User: The target is BamE, a beta-barrel assembly machine subunit from an unclassified Janthinobacterium: MQIKLVPTLIIATLLAGCSGAPSESEVRDALSREMTLQTPSFLQVDIPGVVAKIKVLGCSKADTSGYLCDIQGVEGQVSGMRFIKTDKGWSVARK

The starting nanobody, numbered sequentially along its chain: QVQLQESGGGLVQAGGSLRLSCAASGNTSSIYLMGWYRQAPGKEREFVAAIFNDGRTGYADSVKGRFTISRDNAKNTVYLQMNSLKPEDTAVYYCASLLAFYWGQGTQVTVSS

Here is the predicted structure of the unmutated complex.
């Protein structure tokens, strides 16, 4: 088995996956926190269930700061949302 | 994509009434939770009222008995009837799809004494 074949392919794949953007799980955690902050608890929304059904379609570096991610919600619509890294982890950036 | 447009804001005397509208464009029949928030100058944005797709509602304590939220699913429109308005109700009012984080541009409500 020649060594030359495997290391090159693996390195290129790993580097392409490390963009500095939030992971899908980090996006879900940020969305869960924001929904909890924005949604009064007396409404009794199943936030964990809503967040579990969200699809993260991709993230790119934002012009201002953080990352702009395309999020498909449970209602099927796609939204661009900006995420910034804070002391508490990734958060949805406010306008 | 969903777009939200508020209307119906304006200047009104204390004790008066206004009706705000929020028209959602696009295919929005599955919007679970629509609501109204408001932000007065120098204050944090605060919750006002919300309505679920099945018609259940919730209100902030400061507006209970004075404000009524409703929806017309055929028109993809949510309404906020504001009665017995007070100067402290003065704010920019925002319509939102709370679970999808769509926000309108806001409509100014000014209540003079």
């Amino acid at each position: 088995m020649q060594i030359k074949l495997v290391p090159t392919l693996i390195i290129a794949t790993l580097l392409a996956g490390c963009s500095g953007a939030p992971s899908e799980s980090e996006v879900r955690d940020a969305l869960s926190r924001e929904m909890t902050l924005q949604t009064p608890s007396f409404l009794q929304v199943d936030i964990p269930g809503v967040v579990a059904k969200i699809k993260v379609l991709g993230c790119s570096k934002a012009d201002t700061s953080g990352y702009l991610c395309d999020i498909q919600g449970v209602e099927g619509q796609v939204s661009g949302m900006r995420f910034i890294k804070t002391d508490k982890g990734w958060s949805v950036a406010r306008k | 994509q969903v777009q939200l447009q508020e209307s119906g804001g304006g200047l009104v005397q204390a004790g008066g009434s206004l009706r705000l509208s929020c028209a959602a464009s696009g295919n929005t029949s599955s919007i679970y939770l629509m609501g109204w928030y408001r932000q007065a100058p120098g204050k944090e944005r605060e919750f006002v009222a919300a309505i679920f797709n099945d018609g259940r509602t919730g209100y902030a304590d400061s507006v209970k008995g004075r404000f009524t939220i409703s929806r017309d699913n055929a028109k993809n429109t949510v309404y906020l009837q504001m009665n017995s308005l007070k100067p402290e109700d003065t704010a920019v009012y925002y319509c939102a799809s709370l679970l999808a984080f769509y926000w309108g541009q806001g409509t100014q409500v000014t209540v003079s004494s």

Model: All structures here are computed, and every change in binding is a prediction rather than a measurement.

User: The first trial pairs L99P and A100G in the binder's CDR3. Leu99 packs against the target's Met35 and Val50, while Ala100 has no steady contact. What happens?

Model: The pair is predicted to weaken binding greatly, and no reliable pose emerges. Proline restricts the backbone and glycine loosens it, so either could distort the loop. The starting design remains the running best.

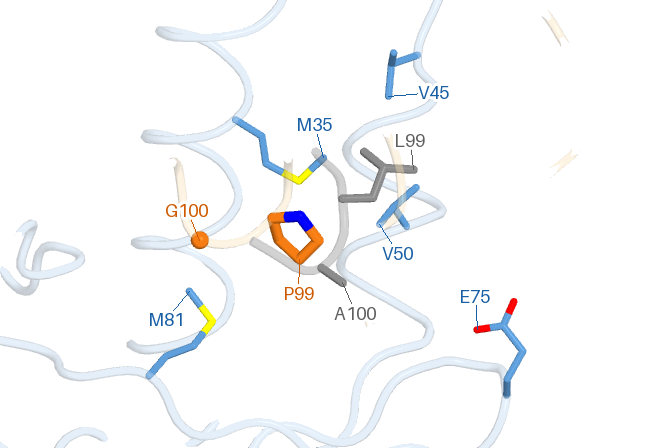
L99P and A100G near target Met35, Val45, Val50, Glu75 and Met81, with old side chains gray, new ones orange and target residues blue. The close-ups each come from a single predicted structure, whose polar contacts are dashed; a bond that most other predictions lack is treated as absent in the text.

User: What about A100S alone, at that same uninvolved alanine?

Model: Predicted binding is about the same, so the swap is dropped. Serine only grazes the target's Gln77 and Ser79, and the binder's Tyr102 loses its hydrogen bond to Ser79. The added hydroxyl seems to find no useful partner.

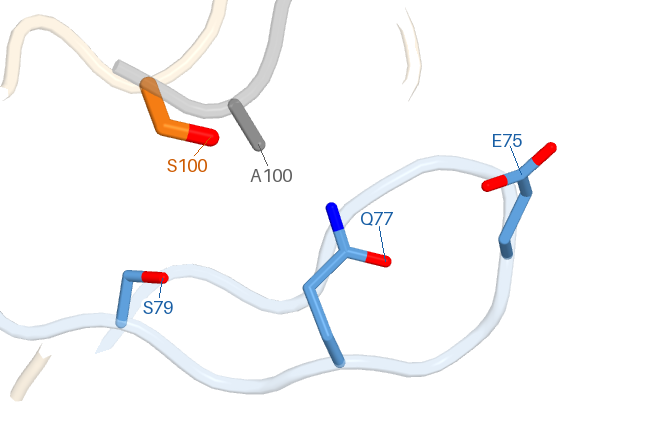
A100S beside target Glu75, Gln77 and Ser79.

User: Next come Y32K in CDR1 and F52W in CDR2. Tyr32 rests on target Val74, its backbone hydrogen-bonded to Glu75, and Phe52 lies against target Val45.

Model: Together they are predicted to strengthen binding and become the running best. Trp52 keeps the Val45 contact and hydrogen-bonds to the backbone of target Leu43, while Lys32 just brushes Glu75. Binder Tyr37 gains packing on target Gln38, though binder Arg56 and Tyr102 lose their bonds to Leu43 and Ser79. Tryptophan's ring NH may help, as may a positive charge near Glu75, but their effects can't be separated.

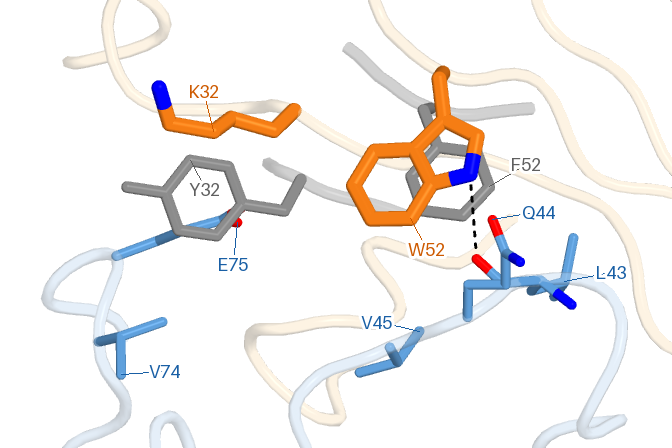
F52W and Y32K with target Leu43, Gln44, Val45, Val74 and Glu75.

User: How does I31Q fare? The binder's Ile31, in CDR1, only skims target Glu75.

Model: It makes no real difference to predicted binding and isn't kept. Glutamine skims Glu75 too. Binder Ala100 gains a backbone hydrogen bond to target Ser79, and Phe101 trades target Glu34 for Val50 and Ile54, apparently an even exchange.

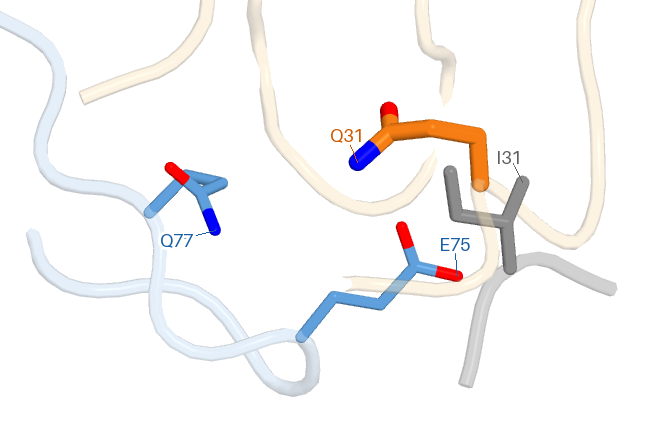
I31Q near target Glu75 and Gln77.

User: Suppose I31L comes with F101D. Ile31 is marginal, as before, while Phe101 in CDR3 packs against the target's Leu31, Glu34, Met35 and Met81.

Model: This combination is predicted to weaken binding and is discarded. The new leucine grazes Glu75 and Gln77, Asp101 holds only Met81, and Trp52 loses its bond to Leu43. A small anion probably suits a greasy patch beside Glu34 poorly, although the leucine may contribute.

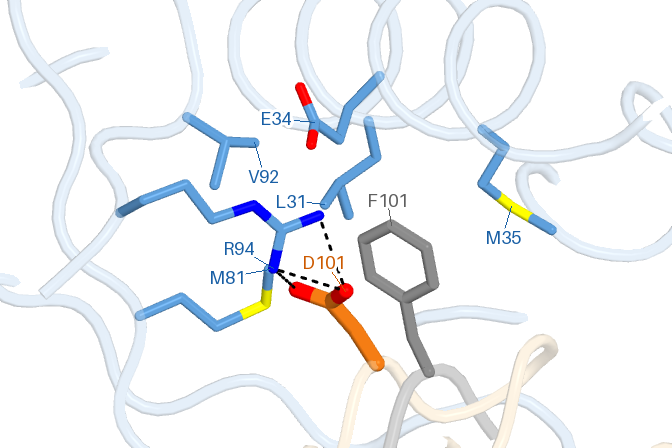
F101D among target Leu31, Glu34, Met35, Met81, Val92 and Arg94.

User: And L33N? The binder's Leu33, in CDR1, makes only slight contact with target Val45.

Model: A large weakening of binding is predicted, with no dependable pose, so leucine stays. Its slim contact doesn't explain that. It may support the neighbouring binding loops in a way polar asparagine cannot.

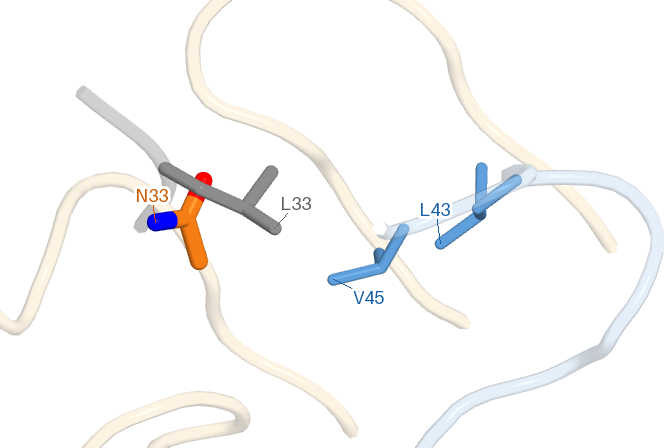
L33N near target Leu43 and Val45.

User: What does F101W do, where phenylalanine sits against target Leu31, Glu34, Met35 and Met81?

Model: It is predicted to strengthen binding greatly and joins the running best. Tryptophan keeps the first three contacts and reaches Gln38 in place of Met81, while binder Tyr102 now packs on target Ser79. The broader ring probably covers this helical face more fully, including its polar edge.

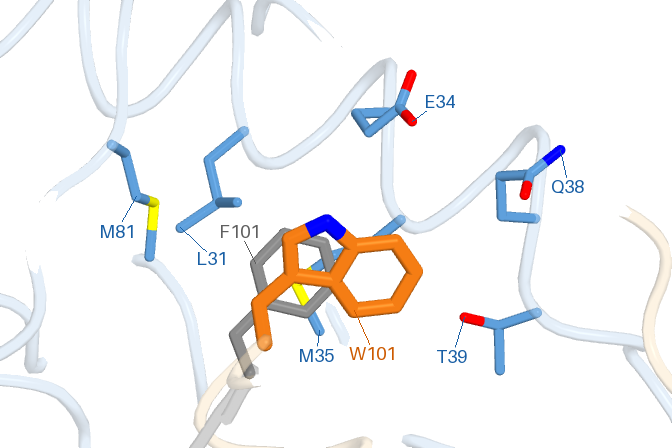
F101W with target Leu31, Glu34, Met35, Gln38, Thr39 and Met81.

User: Now S30G, in CDR1, where serine is only lightly in touch with target Glu75.

Model: Predicted binding holds level, and the running best stands. Glycine has the same faint contact, suggesting that the hydroxyl contributes little here.

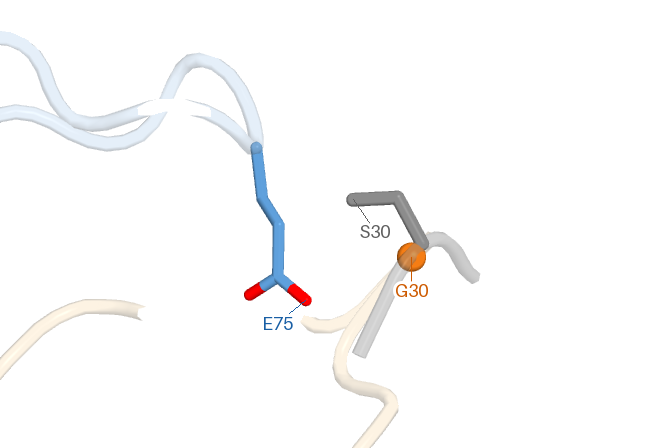
S30G beside target Glu75.

User: The next trial combines G58D and W101F. Gly58 in CDR2 grazes target Phe42 and Leu43, and Trp101 covers Leu31, Glu34, Met35 and Gln38.

Model: These swaps are predicted to weaken binding sharply, and neither is kept. Asp58 presses on Phe42 and Leu43, and binder Arg56 regains its bond to the Leu43 backbone. Phe101 gives up Glu34 and Gln38 for Val50 and Met81. Undoing the tryptophan gain likely explains much of the loss, and a charge against hydrophobic residues may add to it.

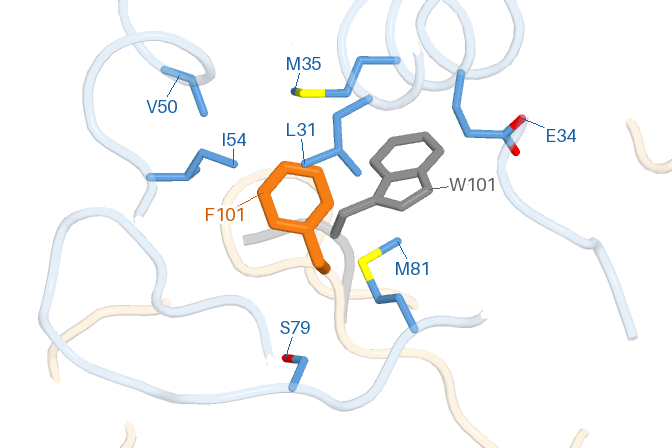
W101F among target Leu31, Glu34, Met35, Val50, Ile54, Ser79 and Met81.

User: What about L99P by itself? In the running best, Leu99 leans on target Val45.

Model: Binding is predicted to weaken greatly, so it is set aside. Proline contacts target Met35, Val45, Ile47 and Val50, but the pose shifts. Trp101 leaves target Leu31 for Ile54 and Gly73, binder Val2 leaves Gln77, and Lys32 loses a backbone bond to Glu75 present in the running best. Proline likely reshapes CDR3, gaining local contacts at the expense of the overall fit.

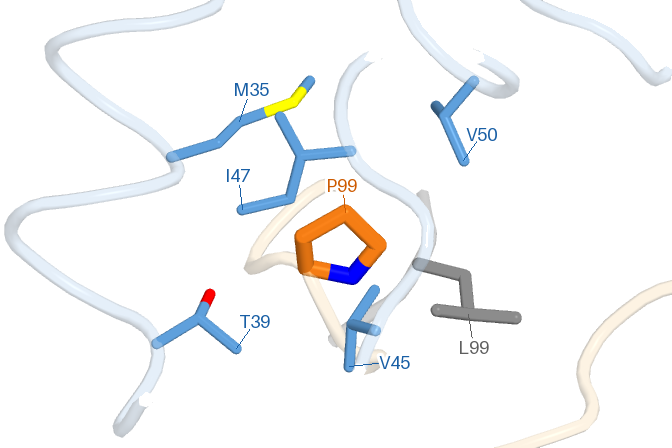
L99P with target Met35, Thr39, Val45, Ile47 and Val50, the old binder laid onto the new pose.

User: Then W52V, replacing the ring that lies on target Val45?

Model: The prediction is much weaker binding, without a trustworthy pose, so Trp52 remains. Valine is hydrophobic but probably too short to replace the ring, and its side chain cannot donate a hydrogen bond.

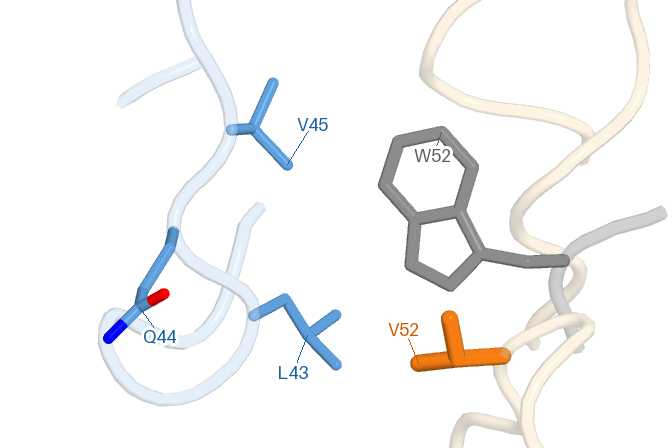
W52V near target Leu43, Gln44 and Val45.

User: Take I31V with S97N. Ile31 brushes target Glu75, and Ser97 in CDR3 hydrogen-bonds to it.

Model: The two are predicted to weaken binding and aren't carried forward. Val31 has no steady contact, yet Asn97 still bonds to Glu75. The contacts offer little explanation, and either swap could be responsible.

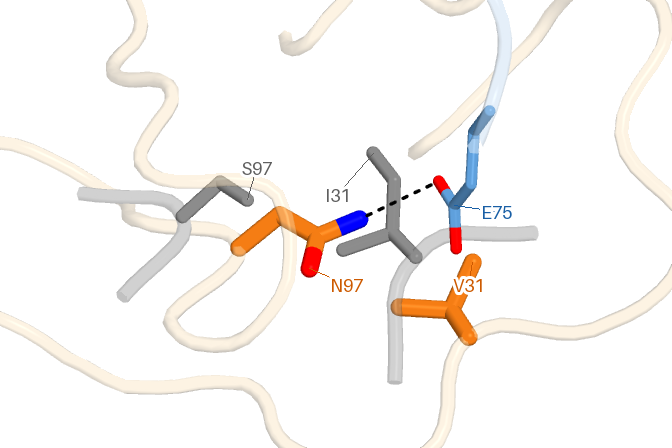
S97N and I31V around target Glu75.

User: How about L99G, removing the side chain that meets target Val45?

Model: That is predicted to weaken binding severely, and leucine is retained. Glycine hardly reaches target Val50 and Val74. Trp52 comes off Val45, Lys32 loses its Glu75 bond, and binder Val2 moves from Gln77 to Glu75 as Gln1 takes its place. Given the proline result too, leucine seems to supply both bulk and a suitable loop shape.

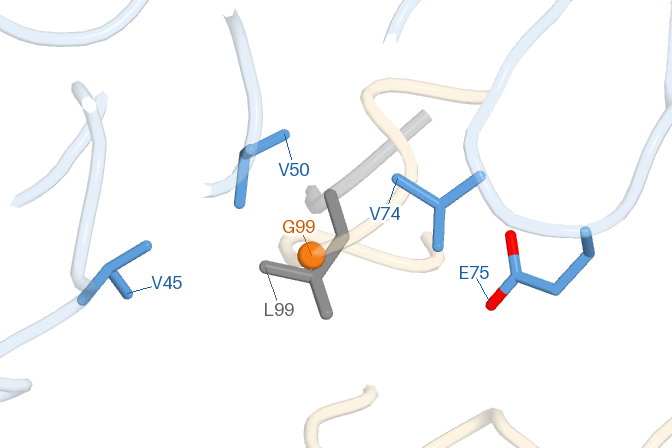
L99G with target Val45, Val50, Val74 and Glu75.

User: And N27S, where the CDR1 asparagine just reaches target Gln77?

Model: Predicted binding is essentially unchanged, and the swap is left out. Serine makes no steady contact, so this position is probably peripheral.

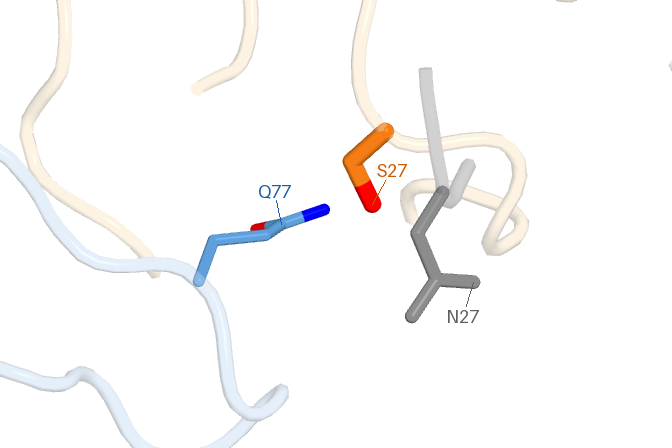
N27S near target Gln77.

User: What happens with I31G, given Ile31's light touch on target Glu75?

Model: It is predicted to weaken binding greatly, leaving the running best as it is. Glycine has no steady contact. Binder Ser29 gains hydrogen bonds to Glu75, but Lys32 loses its own, Val2 leaves Gln77 and Trp52 leaves Val45. Since glutamine was tolerated, CDR1 may need a substantial side chain here to hold its shape, though not necessarily a hydrophobic one.

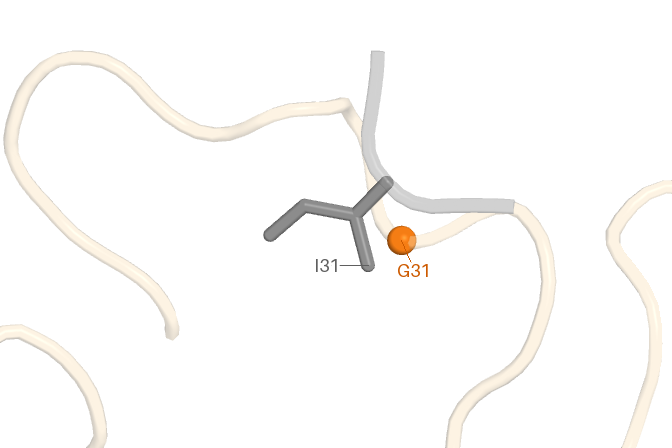
I31G with the old binder laid onto the new pose and no target residue close enough to draw.

User: Next is L33R. Leu33 currently grazes target Val45 and Glu75.

Model: Here the prediction is far weaker binding and no credible pose, so the swap is dropped. Arginine might seem a partner for Glu75, but it fares like asparagine. Both results suggest a structural role that needs a nonpolar residue.

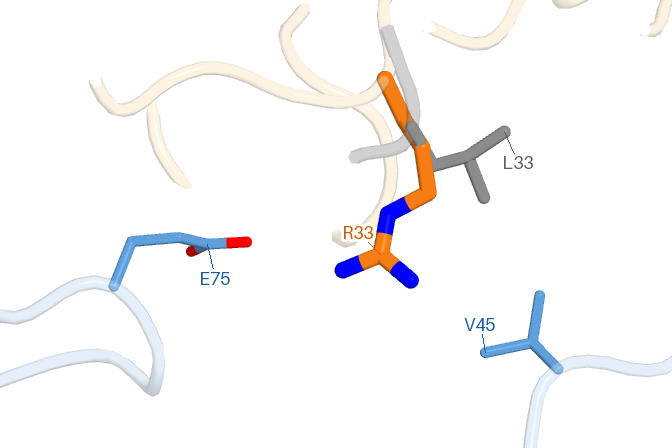
L33R near target Val45 and Glu75.

User: Consider S97E with W101V. Ser97 bonds to target Glu75, and Trp101 spans Leu31, Glu34, Met35 and Gln38.

Model: The pair is predicted to weaken binding greatly and isn't adopted. Glu97 loses the bond and only brushes Gln77, while Val101 keeps just Leu31 and Met35. Binder Ser30 settles against Glu75, but Lys32 loses its bond there. Repulsion between the glutamates and reduced coverage of the helix are both plausible causes.

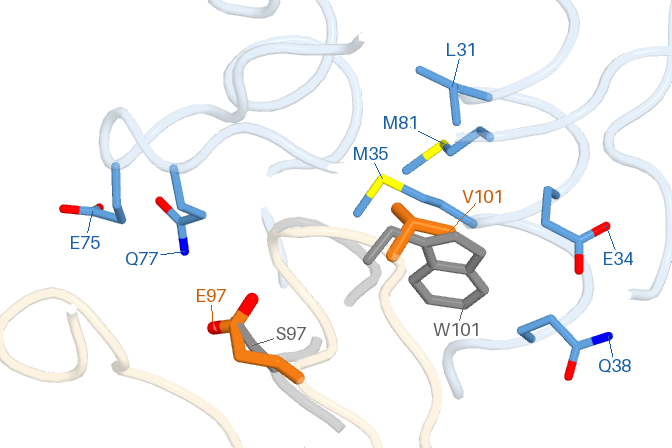
W101V and S97E with target Leu31, Glu34, Met35, Gln38, Glu75, Gln77 and Met81.

User: What of Y102S, in CDR3, where tyrosine packs against target Ser79?

Model: This swap is predicted to strengthen binding and enters the running best. Serine scarcely contacts Ser79, but binder Ala100 gains a backbone hydrogen bond to it, and the framework's Arg45 packs on target Arg94. Removing the bulky ring may let CDR3 settle closer to the target's strand.

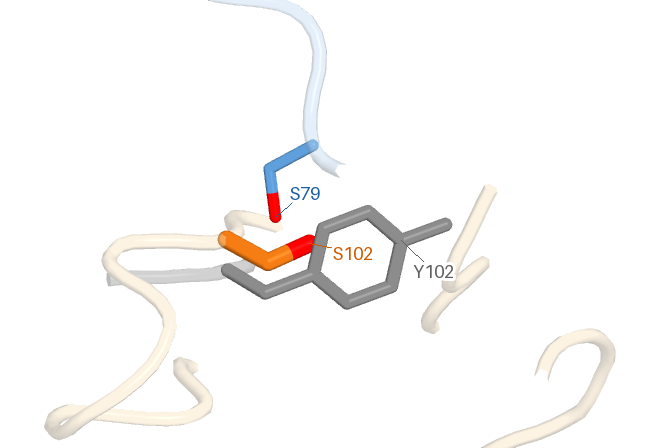
Y102S beside target Ser79.

User: Which design is best overall?

Model: The one carrying Y32K, F52W, F101W and Y102S. Its modelled interface is confident, and it is predicted to bind far more strongly than the start: QVQLQESGGGLVQAGGSLRLSCAASGNTSSIKLMGWYRQAPGKEREFVAAIWNDGRTGYADSVKGRFTISRDNAKNTVYLQMNSLKPEDTAVYYCASLLAWSWGQGTQVTVSS

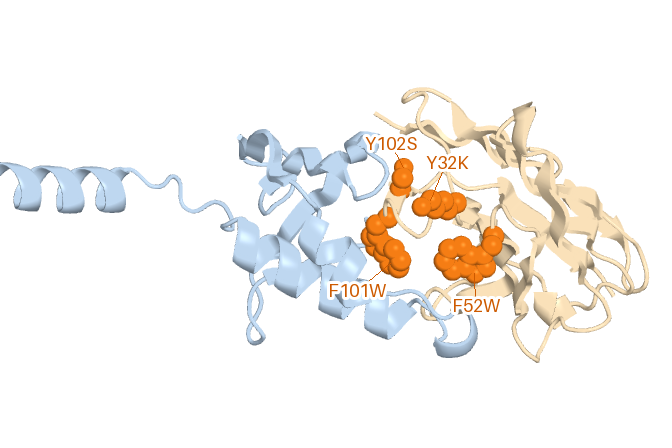
The final complex, with the target pale blue, the binder pale orange and side chains that differ from the start as orange spheres.

User: What does this target want from a binder?

Model: The predictions favor tryptophan at binder position 101, covering the target's Leu31, Glu34, Met35 and Gln38. They also favor a large aromatic at 52 and leucine at 99, both against target Val45, with Trp52 bonding to the Leu43 backbone. Serine at 102 is preferred to tyrosine, perhaps letting the backbone of 100 reach target Ser79.

Target Glu75 is met by binder Ser29 and Lys32, although lysine's benefit is never isolated. The framework contributes contacts that no swap tests. Its Gln1 and Val2 lie along target residues 77 to 79, Tyr37 bonds to Gln38, and Phe47 packs on Pro40, Phe42 and Leu43. Binder Glu44 and Arg45 form salt bridges with target Arg94 and Glu34, respectively.

Binder positions 27 and 30 tolerate smaller residues, but light contact doesn't always mean freedom: the predictions favor keeping Leu33 and a sizeable side chain at 31. They argue against proline or glycine at 99, valine at 52 and smaller residues at 101. Less certainly, since these come only in paired swaps, they also disfavor acidic residues at 58, 97 and 101.